# Antibody substitutions against ribosomal protein uL18

A glutamine on a helix, beside a leucine from the neighbouring loop, marked the centre of this site on large ribosomal subunit protein uL18 from Bacteria candidate phyla. The binder was an antibody Fv. All structures and outcomes here were computed, with no binding measurements behind them.

Target: MKQRTKQALRKRRQQRIRAKISGSEIRPRIAVFRSHQHLYVQFIDDTKGQTLVSASDKELENGTPIEKARQLGLIAAKKAQEKHIAQAVFDRSGYAYHGRVKAIAEGIREGGLQV

Starting Fv: VH: QVQLVQSGAEVKKPGSSVKVSCKASGGSISTRGISWVRQAPGQGLEWMGWILSSFDVTNYAQKFQGRVIITADESSNTAYMELNSLKSEDTAVYYCAKAAKGKGDSDWLRSLFEFGIWGQGTMVTVSS VL: DIVLTQTPLSLPVSLGDQASISCRSSQSVVHSNGNTYLHWYLQKPGQSPKLLIYKVSNRASGVPDRFSGSGSGTDFTLKISRVEAEDLGVYFCSQVGRVLTLTFGAGTKLELK

In silico complex, binder last:
């Protein structure tokens, strides 16, 4: 009889631990990520594997990183409203950018989306 | 230096549509957005909506939602405002407007509504 | 939407008078960053509007120092210390809301007695 591998046990543990945040067309998942020098936000319909809204801070002028993050959230909210999205669920598994993630969320709420 | 030149006056029948153009020179249409503002004869200014094409975003005043379409063509440096289902109450001068070059405001998006540059206006007359 | 109420709607003056125009908002227009995106425009007869004052009290380029803006919260004032003929026309206030929408006041016509 064989022992379970350490890798199989780790994989099962990781699956159990992962937070389940799933987006739909009516209530997409908000994900935040960073490339080299820019911050991005996406609204994702996980049921279709489709990005409904995408925005970045590339064209935002002036302000601190926090101020730009809030404005990015406001832009993303306006783009979402053009697609008739009234609410979304924030993916809090983002990590290195807690202050900016909070600012994005604040900007999205300022823009009128329920988050 | 930046100038906004609009298309000429139009006379329309009720129920039809109008599409007014606004061409920028001396600066890009895409970086600071374009607003459309109208003024009925003897009346005040009424903001209709806005496009910020660098972000691919539009926003409309609630009164015009569903009737107005604002677009931009970056290759021709021209913005457009189309108003559908015209009524006599839509008789007005239609302006395009934009912010002048930025001033370092920490809320840059709201600074785009400091309309330092205006088109000459386009009279649209809706009559039966 | 935030409603801007201008008073008076018509302001007859003599050249050299001081003029004062009020703009009152239906709710506070102070943004969380401490700025107030309340602007003033002048439209002379037959012309497009021209920006005079931005963010309550800042004069736009080329605007004479006889124009001043003040106010906070919901109450805002444009003053002209000595009216000149070139100042005649209609004055509009505007504000930018939190959802990137703009409204104008109904206007105040500055005209000779």
């Amino acid at each position: 009889m064989k022992q379970r591998t350490k890798q199989a046990l780790r994989k099962r543990r990781q699956q159990r631990i992962r937070a389940k945040i799933s987006g739909s067309e009516i209530r997409p998942r908000i994900a935040v990520f960073r490339s080299h020098q820019h911050l991005y936000v996406q609204f994702i319909d996980d049921t279709k594997g489709q990005t409904l809204v995408s925005a970045s801070d590339k064209e935002l002028e002036n302000g601190t990183p926090i101020e730009k993050a809030r404005q990015l959230g406001l832009i993303a909210a306006k783009k979402a409203q053009e697609k008739h999205i009234a609410q979304a669920v924030f993916d809090r598994s983002g990590y290195a950018y807690h202050g900016r993630v909070k600012a994005i969320a604040e900007g999205i709420r300022e823009g009128g989306l329920q988050v | 230096q930046v100038q906004l030149v609009q298309s000429g006056a139009e006379v329309k029948k009720p129920g039809s549509s109008v599409k007014v153009s606004c061409k920028a020179s001396g600066g890009s249409i895409s970086t600071r957005g374009i607003s459309w503002v109208r003024q009925a004869p003897g009346q005040g200014l009424e903001w209709m909506g806005w496009i910020l094409s660098s972000f691919d975003v539009t926003n409309y005043a609630q009164k015009f939602q569903g009737r107005v379409i604002i677009t931009a063509d970056e290759s021709s440096n021209t913005a457009y405002m189309e108003l559908n289902s015209l009524k006599s109450e839509d008789t007005a001068v239609y302006y395009c407007a934009k912010a002048a070059k930025g001033k370092g405001d920490s809320d840059w998006l709201r600074s785009l509504f400091e309309f330092g540059i205006w088109g000459q206006g386009t009279m649209v007359t809706v009559s039966s | 939407d935030i409603v801007l109420t201008q008073t008076p709607l018509s302001l007859p003056v003599s050249l050299g008078d001081q003029a004062s125009i009020s703009c009152r908002s239906s709710q506070s227009v102070v943004h969380s960053n401490g700025n107030t995106y309340l602007h003033w425009y002048l439209q002379k007869p037959g012309q497009s509007p021209k920006l005079l004052i931005y963010k309550v009290s800042n004069r736009a380029s080329g605007v004479p120092d006889r124009f001043s803006g003040s106010g906070s919260g919901t109450d805002f004032t444009l003053k002209i210390s000595r009216v000149e003929a070139e100042d005649l026309g209609v004055y509009f206030c505007s504000q930018v809301g939190r959802v990137l929408t703009l409204t104008f006041g109904a206007g105040t016509k500055l005209e000779l007695k």

Antibody residues are labelled HC (heavy chain) or LC (light chain) and numbered sequentially along each chain; unlabelled residues are the target's. Each variant was built on and compared with the current lead, initially the starting Fv.

## HC Leu109Phe

HC Leu109, in CDR-H3, packed against Leu60, Gln71 and Ile75, and its backbone hydrogen-bonded to Gln71. With phenylalanine there, the variant ranked far lower. No reliable pose emerged, perhaps because the rigid ring was too bulky for the space.

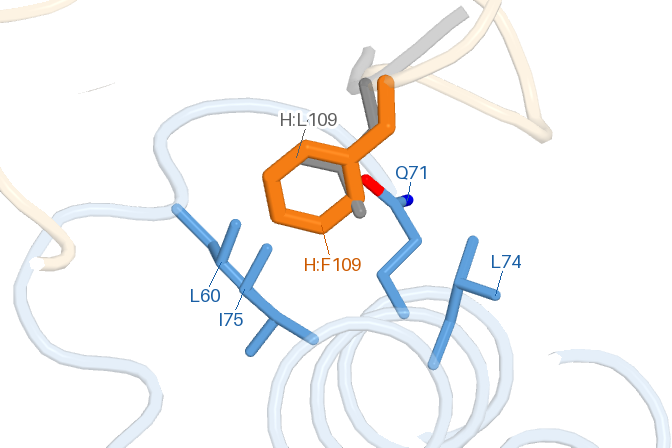
HC Leu109Phe beside Leu60, Gln71, Leu74 and Ile75, with the old side chain gray, the new one orange and the target blue. Here and below, any dashes link polar atoms that lie close in one sampled model; some don't hold up in repeat predictions, and the text doesn't count them.

## HC Leu109Thr

Threonine, smaller and polar, replaced the same leucine against Leu60 and Ile75. The result was a large predicted loss. The backbone bond to Gln71 survived but the packing vanished, suggesting that threonine could not fill the hydrophobic patch.

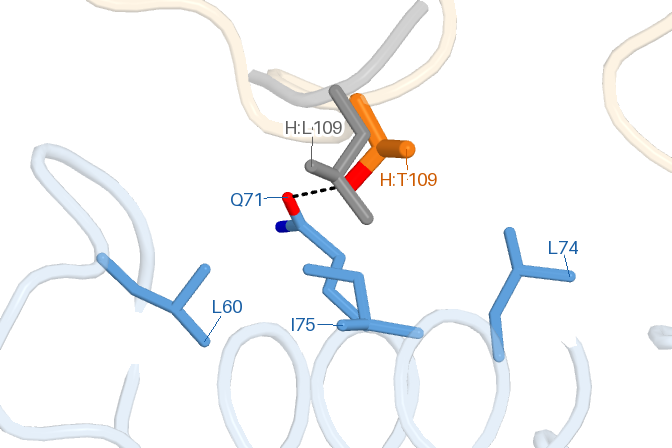
HC Leu109Thr with Leu60, Gln71, Leu74 and Ile75.

## HC Leu109Met

Methionine offered that patch an unbranched, flexible side chain of about leucine's size. It underperformed badly in silico. The pose was uncertain, and hydrophobicity alone seemed insufficient: leucine's branched shape probably mattered too.

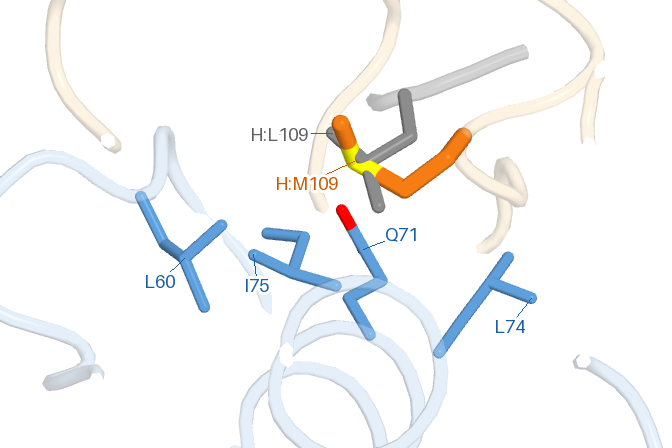
HC Leu109Met near Leu60, Gln71, Leu74 and Ile75.

## HC Ser54Glu, HC Asn59Val and HC Ser106His

In CDR-H2, HC Ser54 grazed Glu59 and HC Asn59 rested against Lys78; in CDR-H3, HC Ser106 made a backbone hydrogen bond to Gln71. Replacing all three ranked far lower, with no dependable pose. The new glutamate may have repelled Glu59, though no substitution was isolated.

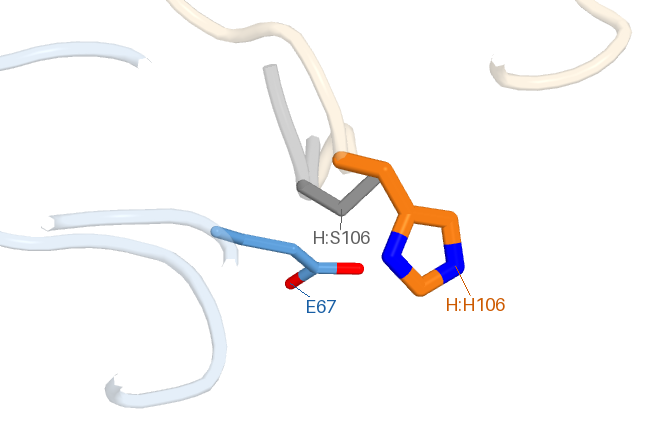
HC Ser106His and nearby Glu67.

## HC Trp108Arg

HC Trp108, in CDR-H3, lay against Leu60 and Glu61, with a backbone hydrogen bond to Gln71. The arginine variant was predicted to bind much more weakly. It could not be placed confidently. Despite the acidic residues nearby, a flexible cation was apparently a poor replacement for an aromatic face.

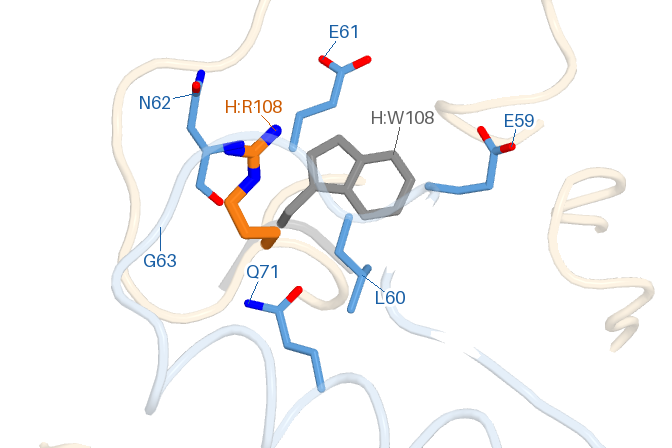
HC Trp108Arg beside the loop from Glu59 to Gly63, and Gln71.

## LC Ser32Ala

LC Ser32, in CDR-L1, only brushed Glu110. Removing its hydroxyl left the ranking essentially unchanged, and the starting Fv remained the current lead. Alanine made no lasting contact, so the serine's touch had probably contributed little.

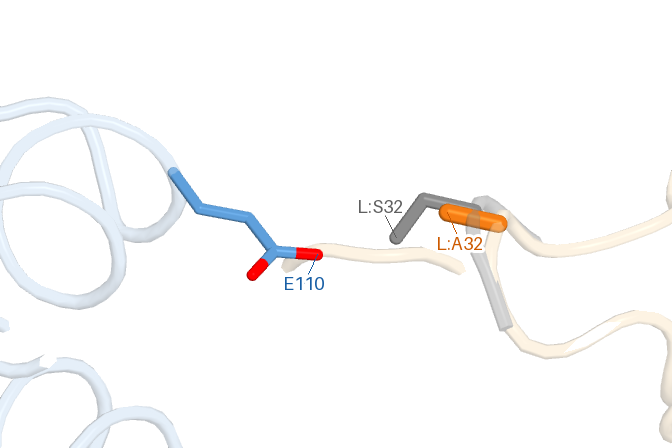
LC Ser32Ala near Glu110.

## HC Trp108Phe

Phenylalanine put a smaller aromatic ring where tryptophan had met Leu60 and Glu61. This variant ranked higher and became the current lead. The packing partners and the backbone bond to Gln71 were unchanged, so the contacts did not explain the gain; the compact ring may have fitted the loop more easily.

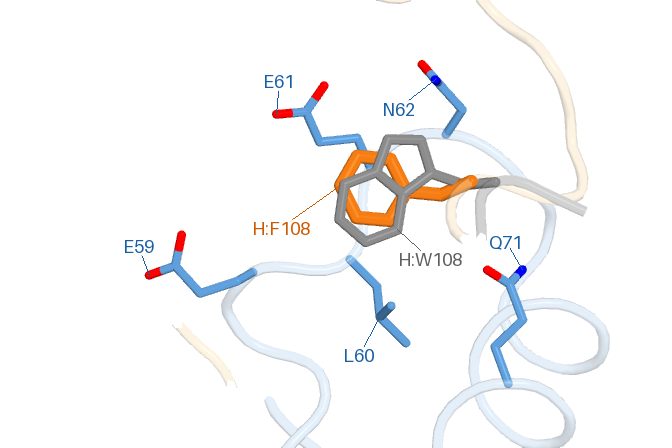
HC Trp108Phe with Glu59, Leu60, Glu61, Asn62 and Gln71.

## HC Gly102Arg, HC Phe108Trp and LC Gly97Thr

This variant restored tryptophan against Leu60 and Glu61 and replaced glycines in CDR-H3 and CDR-L3 that had no stable target contact. It underperformed the current lead in silico. Tryptophan made the same contacts as phenylalanine, while the arginine and threonine made no steady ones. The loss fitted a preference for the smaller ring, although the other substitutions could have contributed.

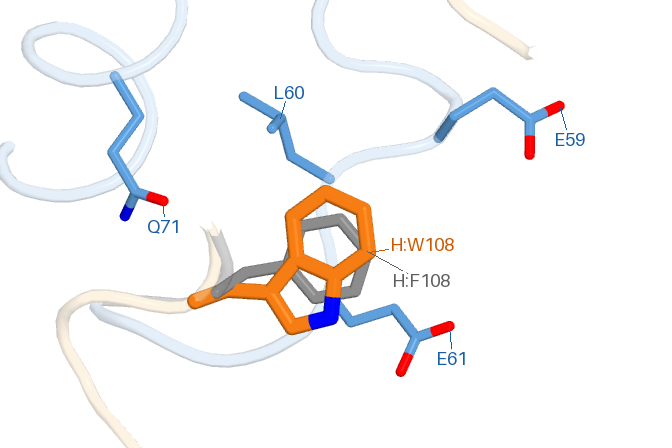
HC Phe108Trp with Glu59, Leu60, Glu61 and Gln71.

## HC Thr58Ser, HC Phe108Gly and LC Val99Arg

HC Thr58 hydrogen-bonded to Glu82 through both side chain and backbone, HC Phe108 covered Leu60 and Glu61, and LC Val99 lightly touched Lys78 and Glu110. Changing them together brought a large predicted loss. No convincing pose remained. Removal of the ring was a plausible cause, as was an arginine near Lys78.

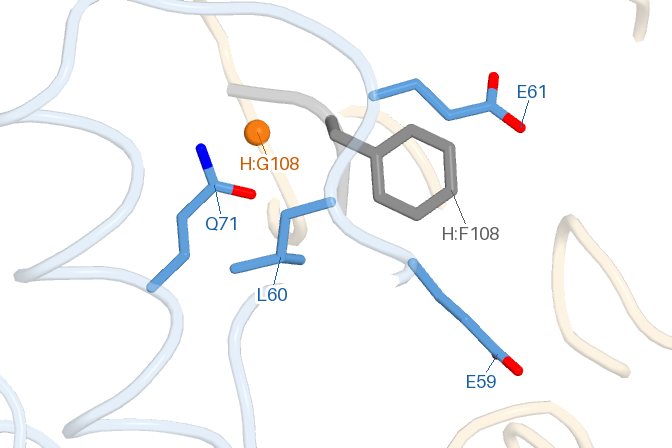
HC Phe108Gly beside Glu59, Leu60, Glu61 and Gln71.

## LC His31Gly

LC His31, in CDR-L1, had no persistent contact with the target. The glycine variant outperformed the current lead in silico and replaced it. Glycine made no steady contact either, so any benefit was presumably indirect, perhaps through the loop's conformation.

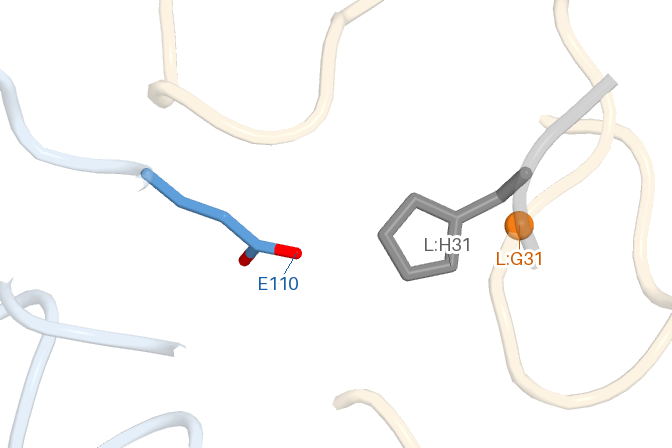
LC His31Gly and nearby Glu110.

## HC Thr58Leu, HC Asn59Asp and HC Ser106Leu

The original residues bonded to Glu82, packed against Lys78 and made a backbone bond to Gln71, respectively. The combination ranked far lower.

Some contacts were added: HC Asp59 formed a salt bridge with Lys78, HC Leu106 reached Gly63 and LC Leu100 met Lys78. However, HC Leu58 kept only the backbone bond to Glu82, HC Val57 lost its packing on Lys78 and Lys79, and HC Arg110 came close to the like-charged Arg70. These costs probably outweighed the additions.

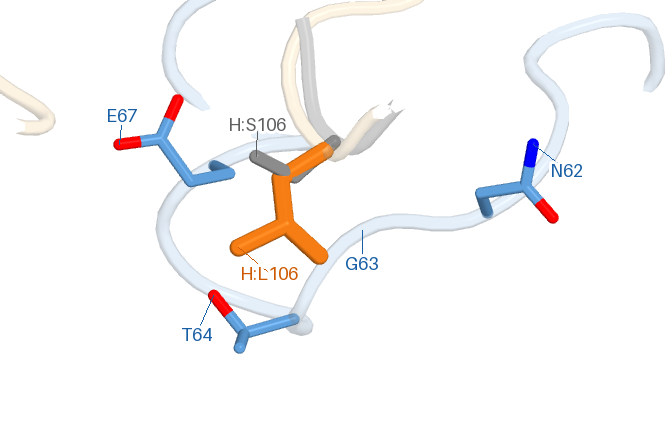
HC Ser106Leu with Asn62, Gly63, Thr64 and Glu67.

## HC Phe55Tyr, LC Gly97Thr and LC Val99Gly

HC Phe55, in CDR-H2, packed against Glu59, Leu60 and Ile75 and made a backbone hydrogen bond to Lys79. LC Gly97 had no stable contact, and the backbone of LC Val99 now bonded to Lys78. The variant was predicted to bind more tightly and became the current lead.

HC Tyr55 kept the old contacts and added hydrogen bonds to the backbone of Ser56, Glu59 and Leu60. LC Gly99 retained the bond to Lys78, HC Asn59 gained one to that lysine, and LC Thr97 stayed off the target. A hydroxyl satisfying exposed backbone groups was a likely reason, but tyrosine was never tested alone.

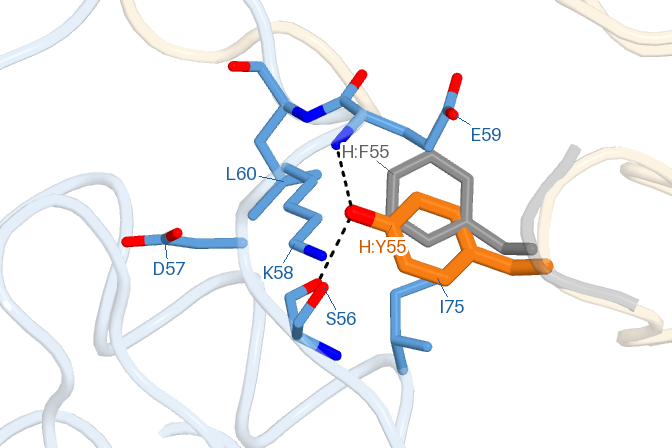
HC Phe55Tyr with the stretch from Ser56 to Leu60, and Ile75.

## HC Ala100Glu

HC Ala100, in CDR-H3, made no regular contact with the target. Glutamate ranked about level and was not carried forward. It found no partner either, which likely explained the tie.

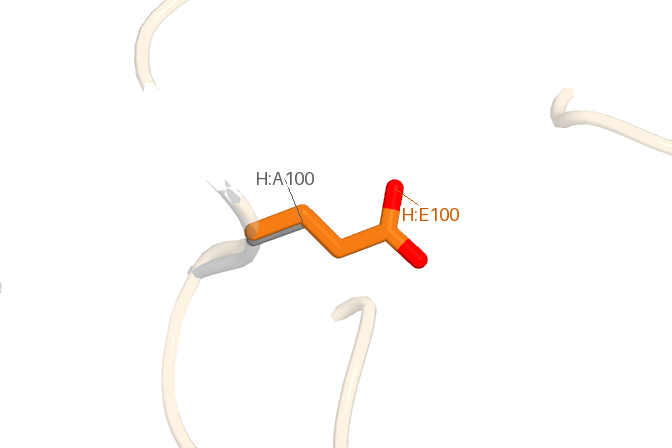
HC Ala100Glu, with no target residue close enough to draw.

## HC Asp105Asn, HC Leu109Asn and LC Arg98Tyr

HC Asp105 made a backbone hydrogen bond to Asn62, and HC Leu109 sat against Leu60, Gln71 and Ile75. LC Arg98 formed a salt bridge with Glu110, although it lay close to Arg70. Substituting all three gave a large predicted loss and no trustworthy pose. Losing the leucine may have sufficed, given the earlier variants there, but the salt bridge partner was also removed.

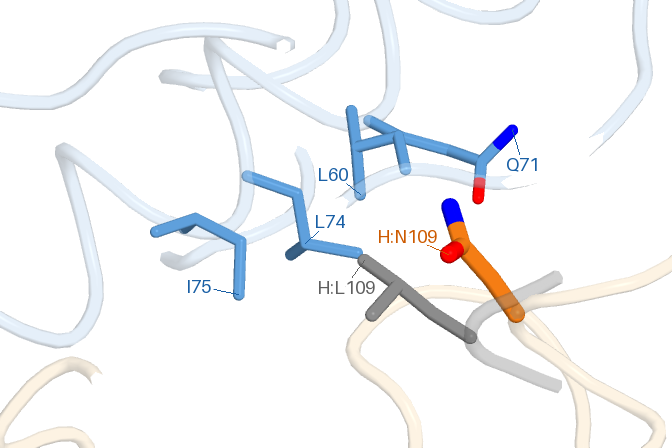
HC Leu109Asn, laid onto the earlier design's pose, with Leu60, Gln71, Leu74 and Ile75.

## The resulting Fv

The best design carried HC Phe55Tyr, HC Trp108Phe, LC His31Gly, LC Gly97Thr and LC Val99Gly. It ranked far higher than the starting Fv, and its interface was predicted with confidence.

Final Fv: VH: QVQLVQSGAEVKKPGSSVKVSCKASGGSISTRGISWVRQAPGQGLEWMGWILSSYDVTNYAQKFQGRVIITADESSNTAYMELNSLKSEDTAVYYCAKAAKGKGDSDFLRSLFEFGIWGQGTMVTVSS VL: DIVLTQTPLSLPVSLGDQASISCRSSQSVVGSNGNTYLHWYLQKPGQSPKLLIYKVSNRASGVPDRFSGSGSGTDFTLKISRVEAEDLGVYFCSQVTRGLTLTFGAGTKLELK

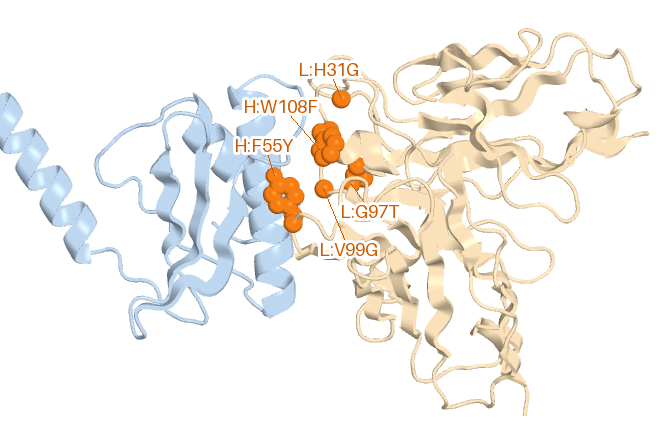
The final complex, with the target pale blue, the binder pale orange and the substituted side chains as orange spheres.

## What the target wanted

The predictions favored hydrophobic cover around Leu60 and Ile75: leucine at HC 109, a compact aromatic at HC 108 and an aromatic at HC 55, probably best a tyrosine able to bond to the target's backbone. Gln71 held CDR-H3 through backbone hydrogen bonds, while HC Val57 and LC Leu100 packed along the helix.

Around this core, the best model kept hydrogen bonds from HC Thr58 to Glu82 and HC Asn59 to Lys78. Salt bridges paired HC Arg32 with Glu61, HC Asp107 with Arg70 and LC Arg98 with Glu110, though none was tested alone. In the light chain, the predictions favored glycine over histidine at LC 31.

They disfavored every tested replacement of HC Leu109, non-aromatic residues at HC 108, and gaining a salt bridge at the expense of existing packing and hydrogen bonds.